The target is ammonia monooxygenase from Pseudomonadota.

Target sequence: MGRLSSILRNGSDGRLTWWCPGCNHSHQILTGDGEGPRWGWNGSVDKPTFTPSVLVTWKEPSDDPALAGDEQHDINRVCHSFVVDGQMQMLGDCTHPLAGQTVPIPDWPYAEGEWRDG

Starting nanobody, numbered sequentially along the chain: QVQLQESGGGLVQPGGSLRLSCAASGYTGGDLEDNWVRQAPGEGREWVSGINTDPWYTYYADSVKGRFTIARDNVKNTLYLLMDSLKSDDTAVYYCARMYLQRGKFLIDIYWGQGTQVTVSS

This is the structural model for those sequences.
Amino acid sequence: MGRLSSILRNGSDGRLTWWCPGCNHSHQILTGDGEGPRWGWNGSVDKPTFTPSVLVTWKEPSDDPALAGDEQHDINRVCHSFVVDGQMQMLGDCTHPLAGQTVPIPDWPYAEGEWRDG
Amino acid sequence: QVQLQESGGGLVQPGGSLRLSCAASGYTGGDLEDNWVRQAPGEGREWVSGINTDPWYTYYADSVKGRFTIARDNVKNTLYLLMDSLKSDDTAVYYCARMYLQRGKFLIDIYWGQGTQVTVSS
């Protein structure tokens, strides 16, 4: 695992990771050779392009603590983007406030933290 | 199918310690990243800490850095959050979340637990 740039980190098995400002957490994909779906990558660490789109879906417990734990009240979330030249083109089906916008991949918000460089 | 269950929450005095556990079932070894996220009453969800499936790196929000430690036991398939020097501002429901890449699809799923309450009160 290593820091490739201010916005992109890598791990084992072709993993690439960046911070999503719409979801307020990381996104991770697999690139290179190996099992499972592998995204194409233009090889740029400062202005990555990934192919195809990055689609992340999940269900969160309700924001109401009385309903958190009742699956009928789970919140469906979607983050769907094209990553092109270091920009996240958020598609309209995103459930976060950046839906329909193009924003740069940000610097990691904890880049100055207590990371142990690998 | 991945299922996550948090435990270890409770009432603690300021300065105290707790260890949260997140037991995972259905783990296949294809997962990407584990995280802890918390939500205080009346507030949005705040990311707390993350660990890659490779335990070579962990990362922390500035608000918890130096006080919390994320760890993972691959044998027990359990994620931990060791919380020291707890403050009233740490009062929240804590959720674990696991990122999983579905084989054969370009689809990333995140599975959430149901949460465990931590209350820091004098």

All structures and binding outcomes here were computed, and none was measured.

The first trial paired Phe106→Gly with Ile110→Leu in the binder's CDR3 and gave a large loss of predicted affinity. Phe106 had rested against target Pro37, Arg38, Trp39 and Pro52, and Ile110 against target Val56 and Trp58. The variant could not be placed reliably. Removing the ring plausibly emptied a hydrophobic patch, though the two replacements were not separated.

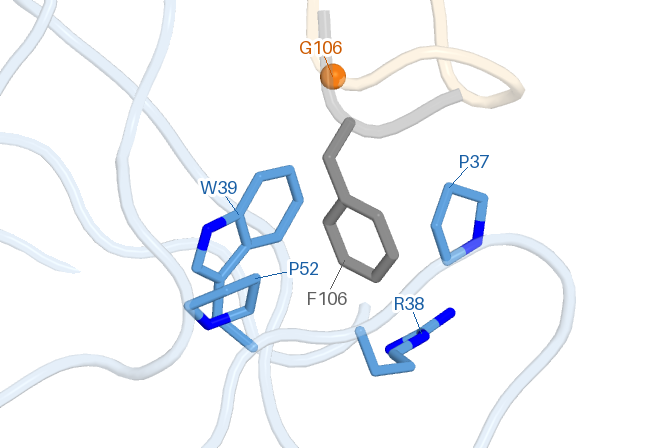
Phe106→Gly, with the old side chain gray, the replacement orange, and target Pro37, Arg38, Trp39 and Pro52 blue. Here and below, any dashes link polar atoms that lie close in one sampled model; the text goes by what most predictions agree on, which may be fewer bonds.

Carrying Tyr57→Val in CDR2 and Met99→Asn in CDR3, the nanobody was predicted to bind more weakly than the running best, still the starting design. Tyr57 had touched target Trp115, and Met99 target Gln28. No dependable pose emerged, but a small valine and a short, polar asparagine may both have offered less packing surface.

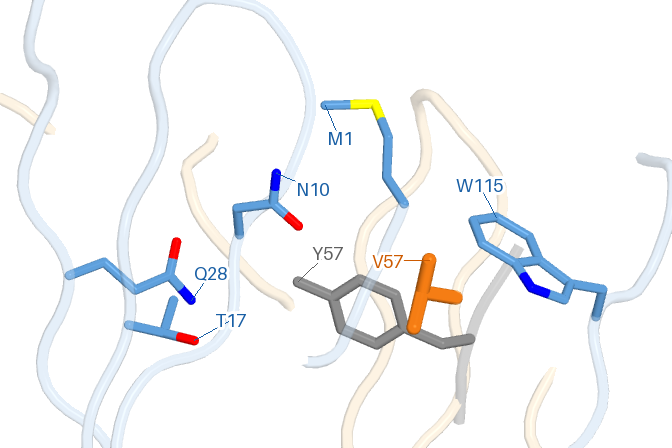
Tyr57→Val, shown with target Asn10, Thr17 and Trp115.

When Tyr57→Ile and Asp109→Phe were introduced, the modelled complex was far weaker. Asp109, in CDR3, had hydrogen-bonded to target Thr57, which a phenylalanine side chain cannot do, while isoleucine removed the ring beside target Trp115. With the new pose uncertain, either could have been responsible.

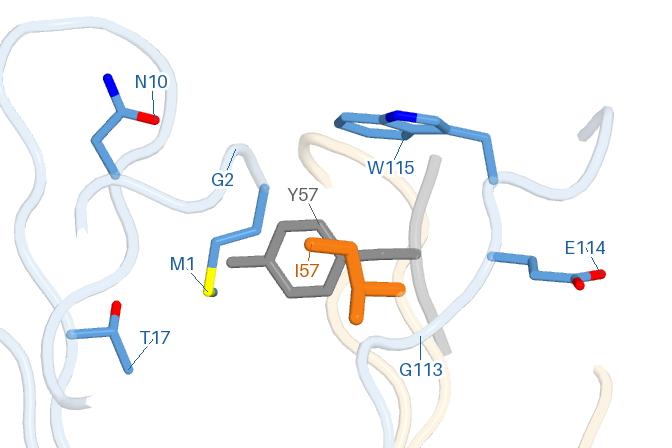
Tyr57→Ile, shown with target Gly113, Glu114 and Trp115.

Adding Thr53→His to CDR2 was predicted to make binding much tighter. Threonine had only grazed target Arg15, whereas histidine packed against it, probably because the larger, flat ring could reach the long arginine side chain. This variant became the running best.

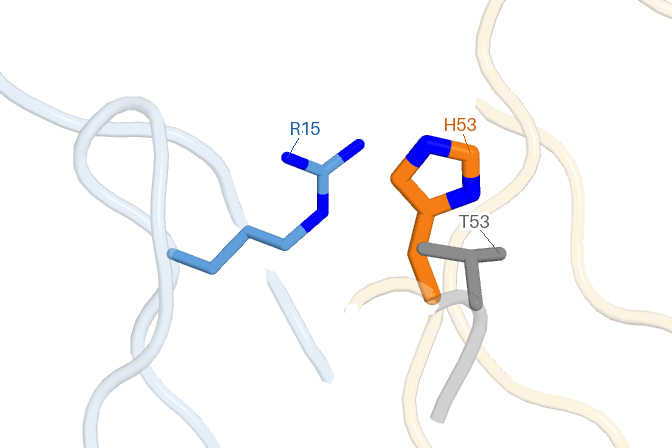
Thr53→His beside target Arg15.

The variant with Leu32→Ala in CDR1 and Phe106→Met showed a large drop in predicted affinity. Alanine gave up leucine's contacts with target Gln28 and Leu30, while methionine kept the same neighbours as phenylalanine. CDR2 gained some packing, but binder Leu101 lost target Pro37, and binder Asp109 and Ile110 lost their hydrogen bonds to target Thr57, suggesting that CDR3 sat less well.

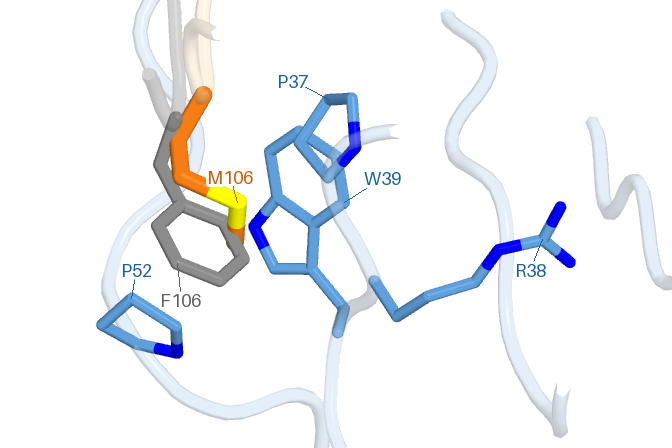
Phe106→Met among target Pro37, Arg38, Trp39 and Pro52.

With Tyr59→Phe in CDR2, the nanobody was expected to be a weaker binder than the running best. The ring stayed against target Trp108 but no longer met target Tyr110. Only a hydroxyl had been removed, so that group may help position the ring or make a polar contact.

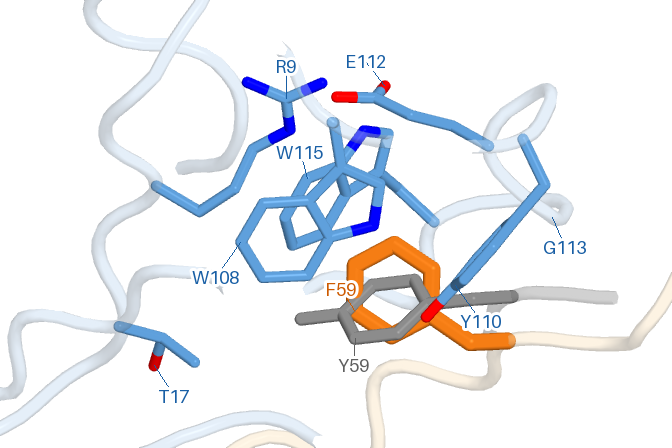
Tyr59→Phe, shown with target Trp108 and Tyr110.

Once Tyr57→Phe and Ile110→Leu were introduced, the computed complex was weaker. Phe57 kept target Trp115 and added target Arg9, Thr17 and Trp108, while Leu110 traded target Val56 for His25. Elsewhere, binder Ile108 lost target Trp39, and binder Arg45 came near the like-charged target Arg77. These costs may have outweighed the extra packing.

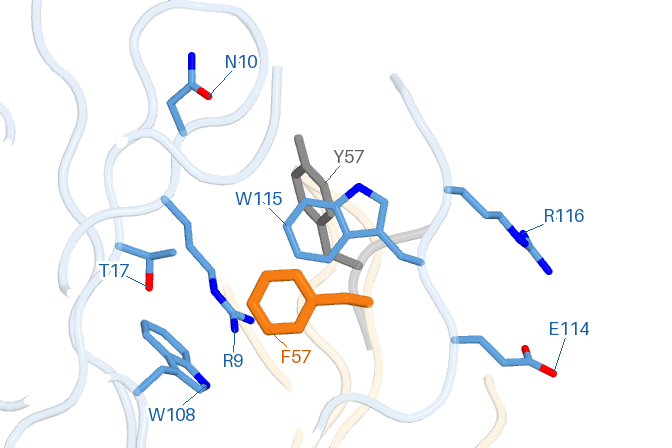
Tyr57→Phe, shown with target Arg9, Thr17, Trp108 and Trp115.

Adding Leu32→Pro and Tyr57→Leu was predicted to weaken binding greatly. Leu32 had lain against target Gln28 and Leu30, and Tyr57 against target Trp115. The variant's placement was unreliable, but proline may have distorted CDR1, and leucine offers tryptophan no aromatic face.

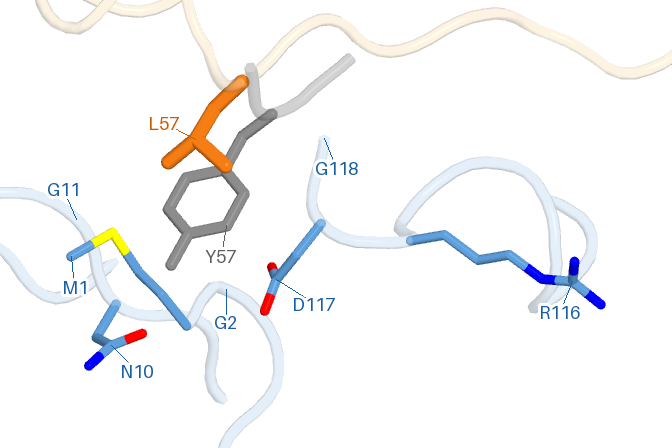
Tyr57→Leu, shown with target Asn10, Gly11 and Arg116.

The CDR2 replacement Asp54→Ile brought a large loss of predicted affinity. Aspartate had touched and hydrogen-bonded to target Ser12. No trustworthy pose was obtained with isoleucine, whose branched, nonpolar side chain probably suited this polar spot poorly.

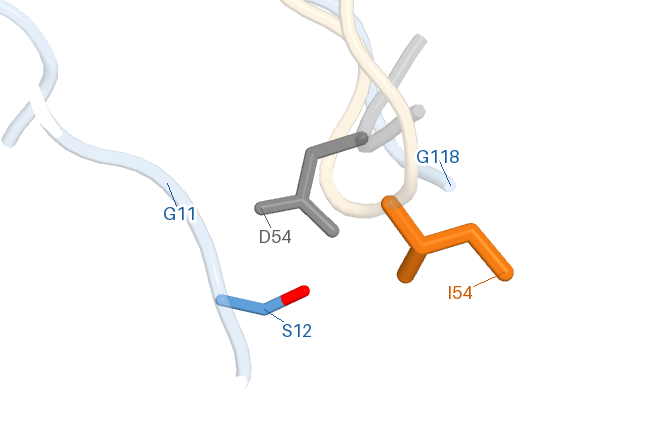
Asp54→Ile, shown with target Gly11, Ser12 and Gly118.

Carrying Leu32→Tyr and Phe106→Gly, the nanobody was predicted to bind far more weakly than the running best. Tyrosine added bulk where leucine had met target Gln28 and Leu30, and glycine again removed the ring from the patch around target Trp39. Crowding and lost packing are both plausible, but the pose was too uncertain to tell.

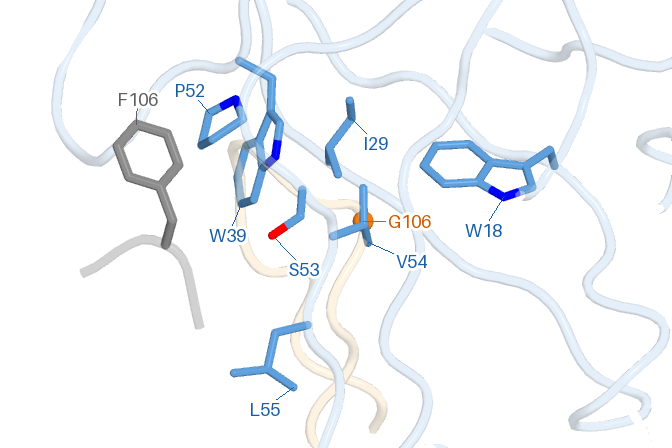
Phe106→Gly, with the variant laid onto the earlier design's pose, shown with target Trp39, Pro52 and Leu55.

When Asp31→Val in CDR1 and Tyr57→Trp were introduced, the modelled complex was tighter. Position 31 kept its hydrogen bond to target Arg15, which runs through the binder's backbone. Trp57 retained target Trp115 and reached target Arg9, and binder Asn35 gained a hydrogen bond to target His25. A broad indole ring suits both arginine and tryptophan neighbours, though neither replacement was tested alone. Both joined the running best.

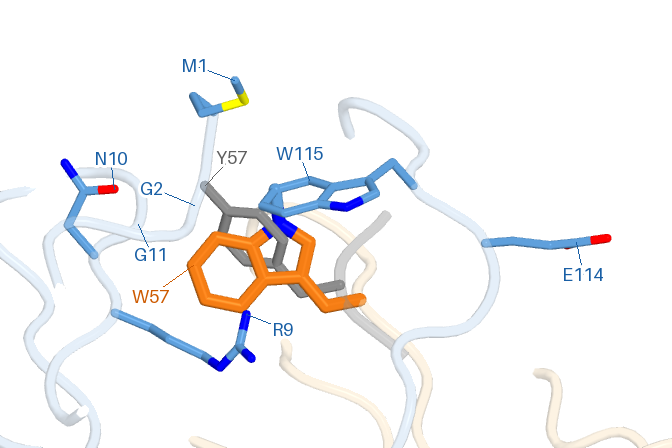
Tyr57→Trp, shown with target Arg9, Glu114 and Trp115.

Adding Leu107→Trp to CDR3 was expected to make binding much weaker. Leucine had touched target Leu55 and Thr57, whereas tryptophan touched only Leu55. The bulky ring may have fitted poorly along this strand, although that modest contact change hardly explains so large a loss.

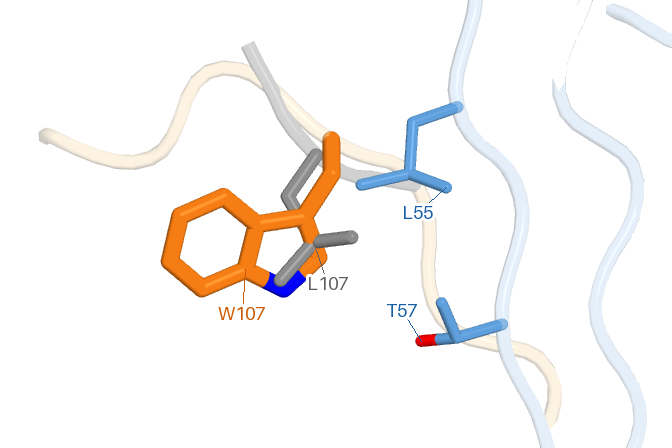
Leu107→Trp beside target Leu55 and Thr57.

The Tyr59→Thr variant lost predicted affinity. In the running best, Tyr59 lay against target Trp19 and Trp108 and hydrogen-bonded to target Ser26. Threonine merely brushed target Trp108, Ala111 and Gly113, apparently too short to do either job despite its hydroxyl.

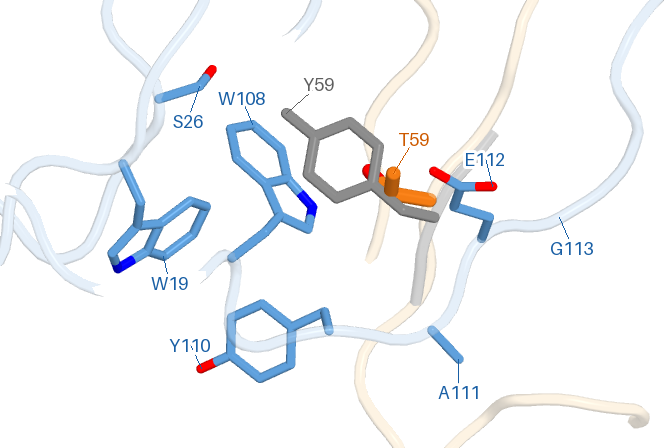
Tyr59→Thr, shown with target Trp19, Ser26 and Trp108.

With Leu32→Tyr and Thr58→Ile, the nanobody was modelled as a far weaker binder than the running best. Leu32 had contacted target Gln28, and Thr58, in CDR2, had shared a backbone hydrogen bond with target Gly113. The variant had no convincing pose. Isoleucine could in principle keep a backbone bond, so the cause remained unclear.

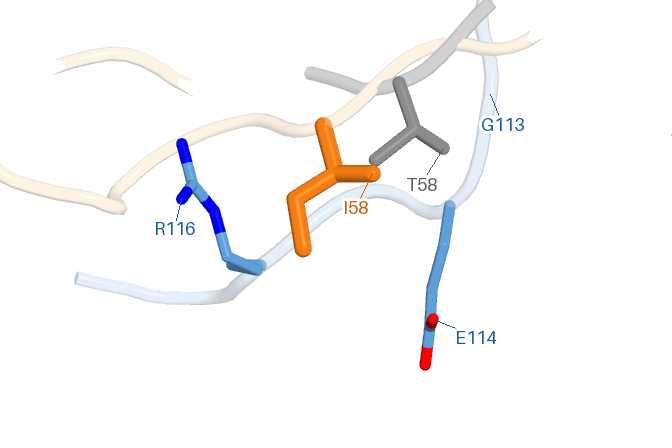
Thr58→Ile, shown with target Gly113, Glu114 and Arg116.

When Glu33→Val in CDR1 and Arg103→Lys in CDR3 were introduced, the predicted complex was tighter. Position 33 exchanged a hydrogen bond to target Ser26 for packing against target Gln28, while position 103 had no lasting contact in either form. Binder Trp57 gained target Glu112, although binder Asn35 and Asn52 lost hydrogen bonds to target His25 and Gln28, respectively. Avoiding the burial of a charge may have helped, but valine's contribution was not isolated. Both replacements were carried forward.

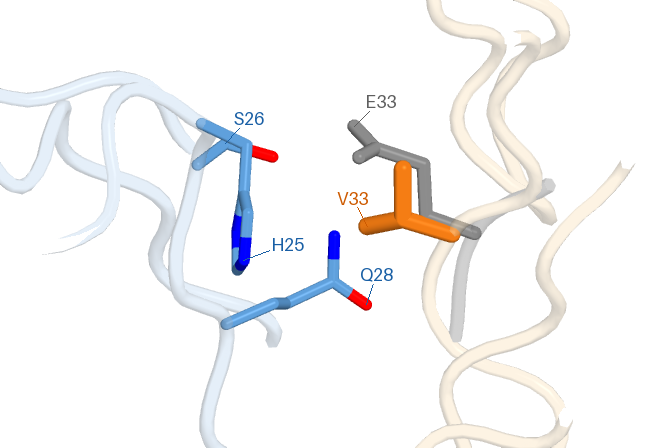
Glu33→Val, shown with target His25, Ser26 and Gln28.

Adding Leu107→Gln was predicted to leave binding about the same. Glutamine kept the contact with target Leu55 and added a hydrogen bond to target Thr57, which perhaps only repaid the cost of taking its amide out of water. The running best kept leucine.

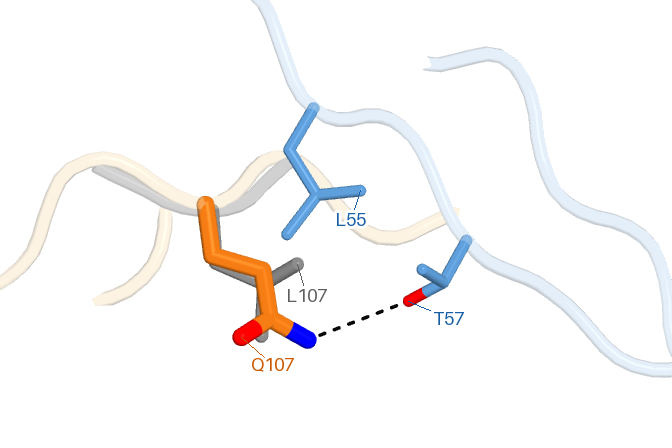
Leu107→Gln beside target Leu55 and Thr57.

On its own, Ile110→Leu lowered predicted affinity. Leucine preserved the backbone hydrogen bond to target Thr57 and the contact with target Trp58, but again swapped target Val56 for His25. Farther away, binder Arg45 gained packing with target Glu60 and Pro61, and binder Asp54 lost a backbone bond to target Ser12. Isoleucine, branched close to the backbone, probably fits this strand pairing better.

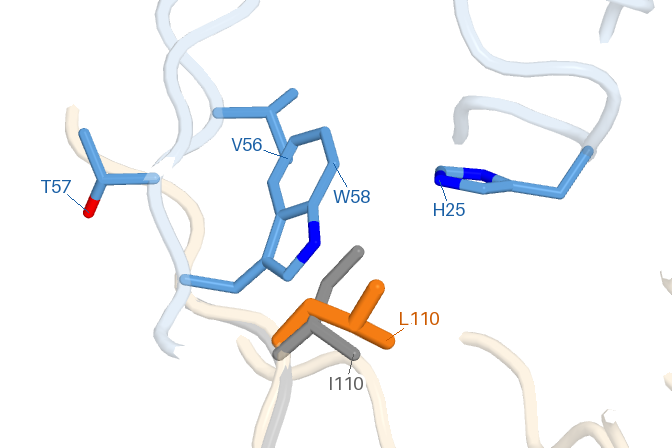
Ile110→Leu, shown with target His25, Val56, Thr57 and Trp58.

The best design overall carried Asp31→Val, Glu33→Val, Thr53→His, Tyr57→Trp and Arg103→Lys, and it was predicted to bind far better than the start, with a confidently modelled interface.

Final sequence: QVQLQESGGGLVQPGGSLRLSCAASGYTGGVLVDNWVRQAPGEGREWVSGINHDPWWTYYADSVKGRFTIARDNVKNTLYLLMDSLKSDDTAVYYCARMYLQKGKFLIDIYWGQGTQVTVSS

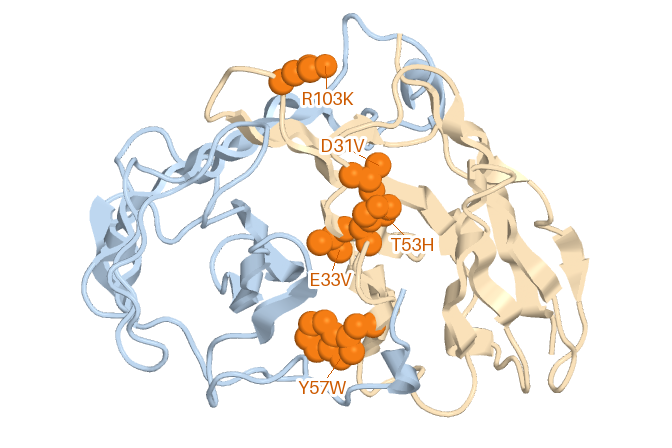
The whole final complex, with the target pale blue, the binder pale orange and side chains that differ from the start as orange spheres.

Against this target, the predictions favor a CDR3 that pairs with the target strand at Leu55 and Thr57 through the backbones of binder Ile108 and Ile110. Around that pairing, they favor keeping binder Leu101 and Phe106 against target Pro37 and Trp39, with binder Asp109 bonded to target Thr57. Binder position 107 takes leucine or glutamine. The framework contributes too, though it was never varied: its Arg45 forms salt bridges with target Glu60 and Asp63, and its Trp47, Tyr95 and Trp112 supply aromatic packing.

In the binder's CDR2, the predictions favor histidine at 53, a polar aspartate at 54 and tyrosine, with both ring and hydroxyl, at 59. Tryptophan at 57, and leucine at 32 and valine at 33 in CDR1, are also favored, though only on evidence from paired replacements. The predictions argue against tryptophan at 107, leucine at 110, isoleucine at 54 and trimming Tyr59, and, less certainly, against replacing Leu32 or stripping the ring from Phe106.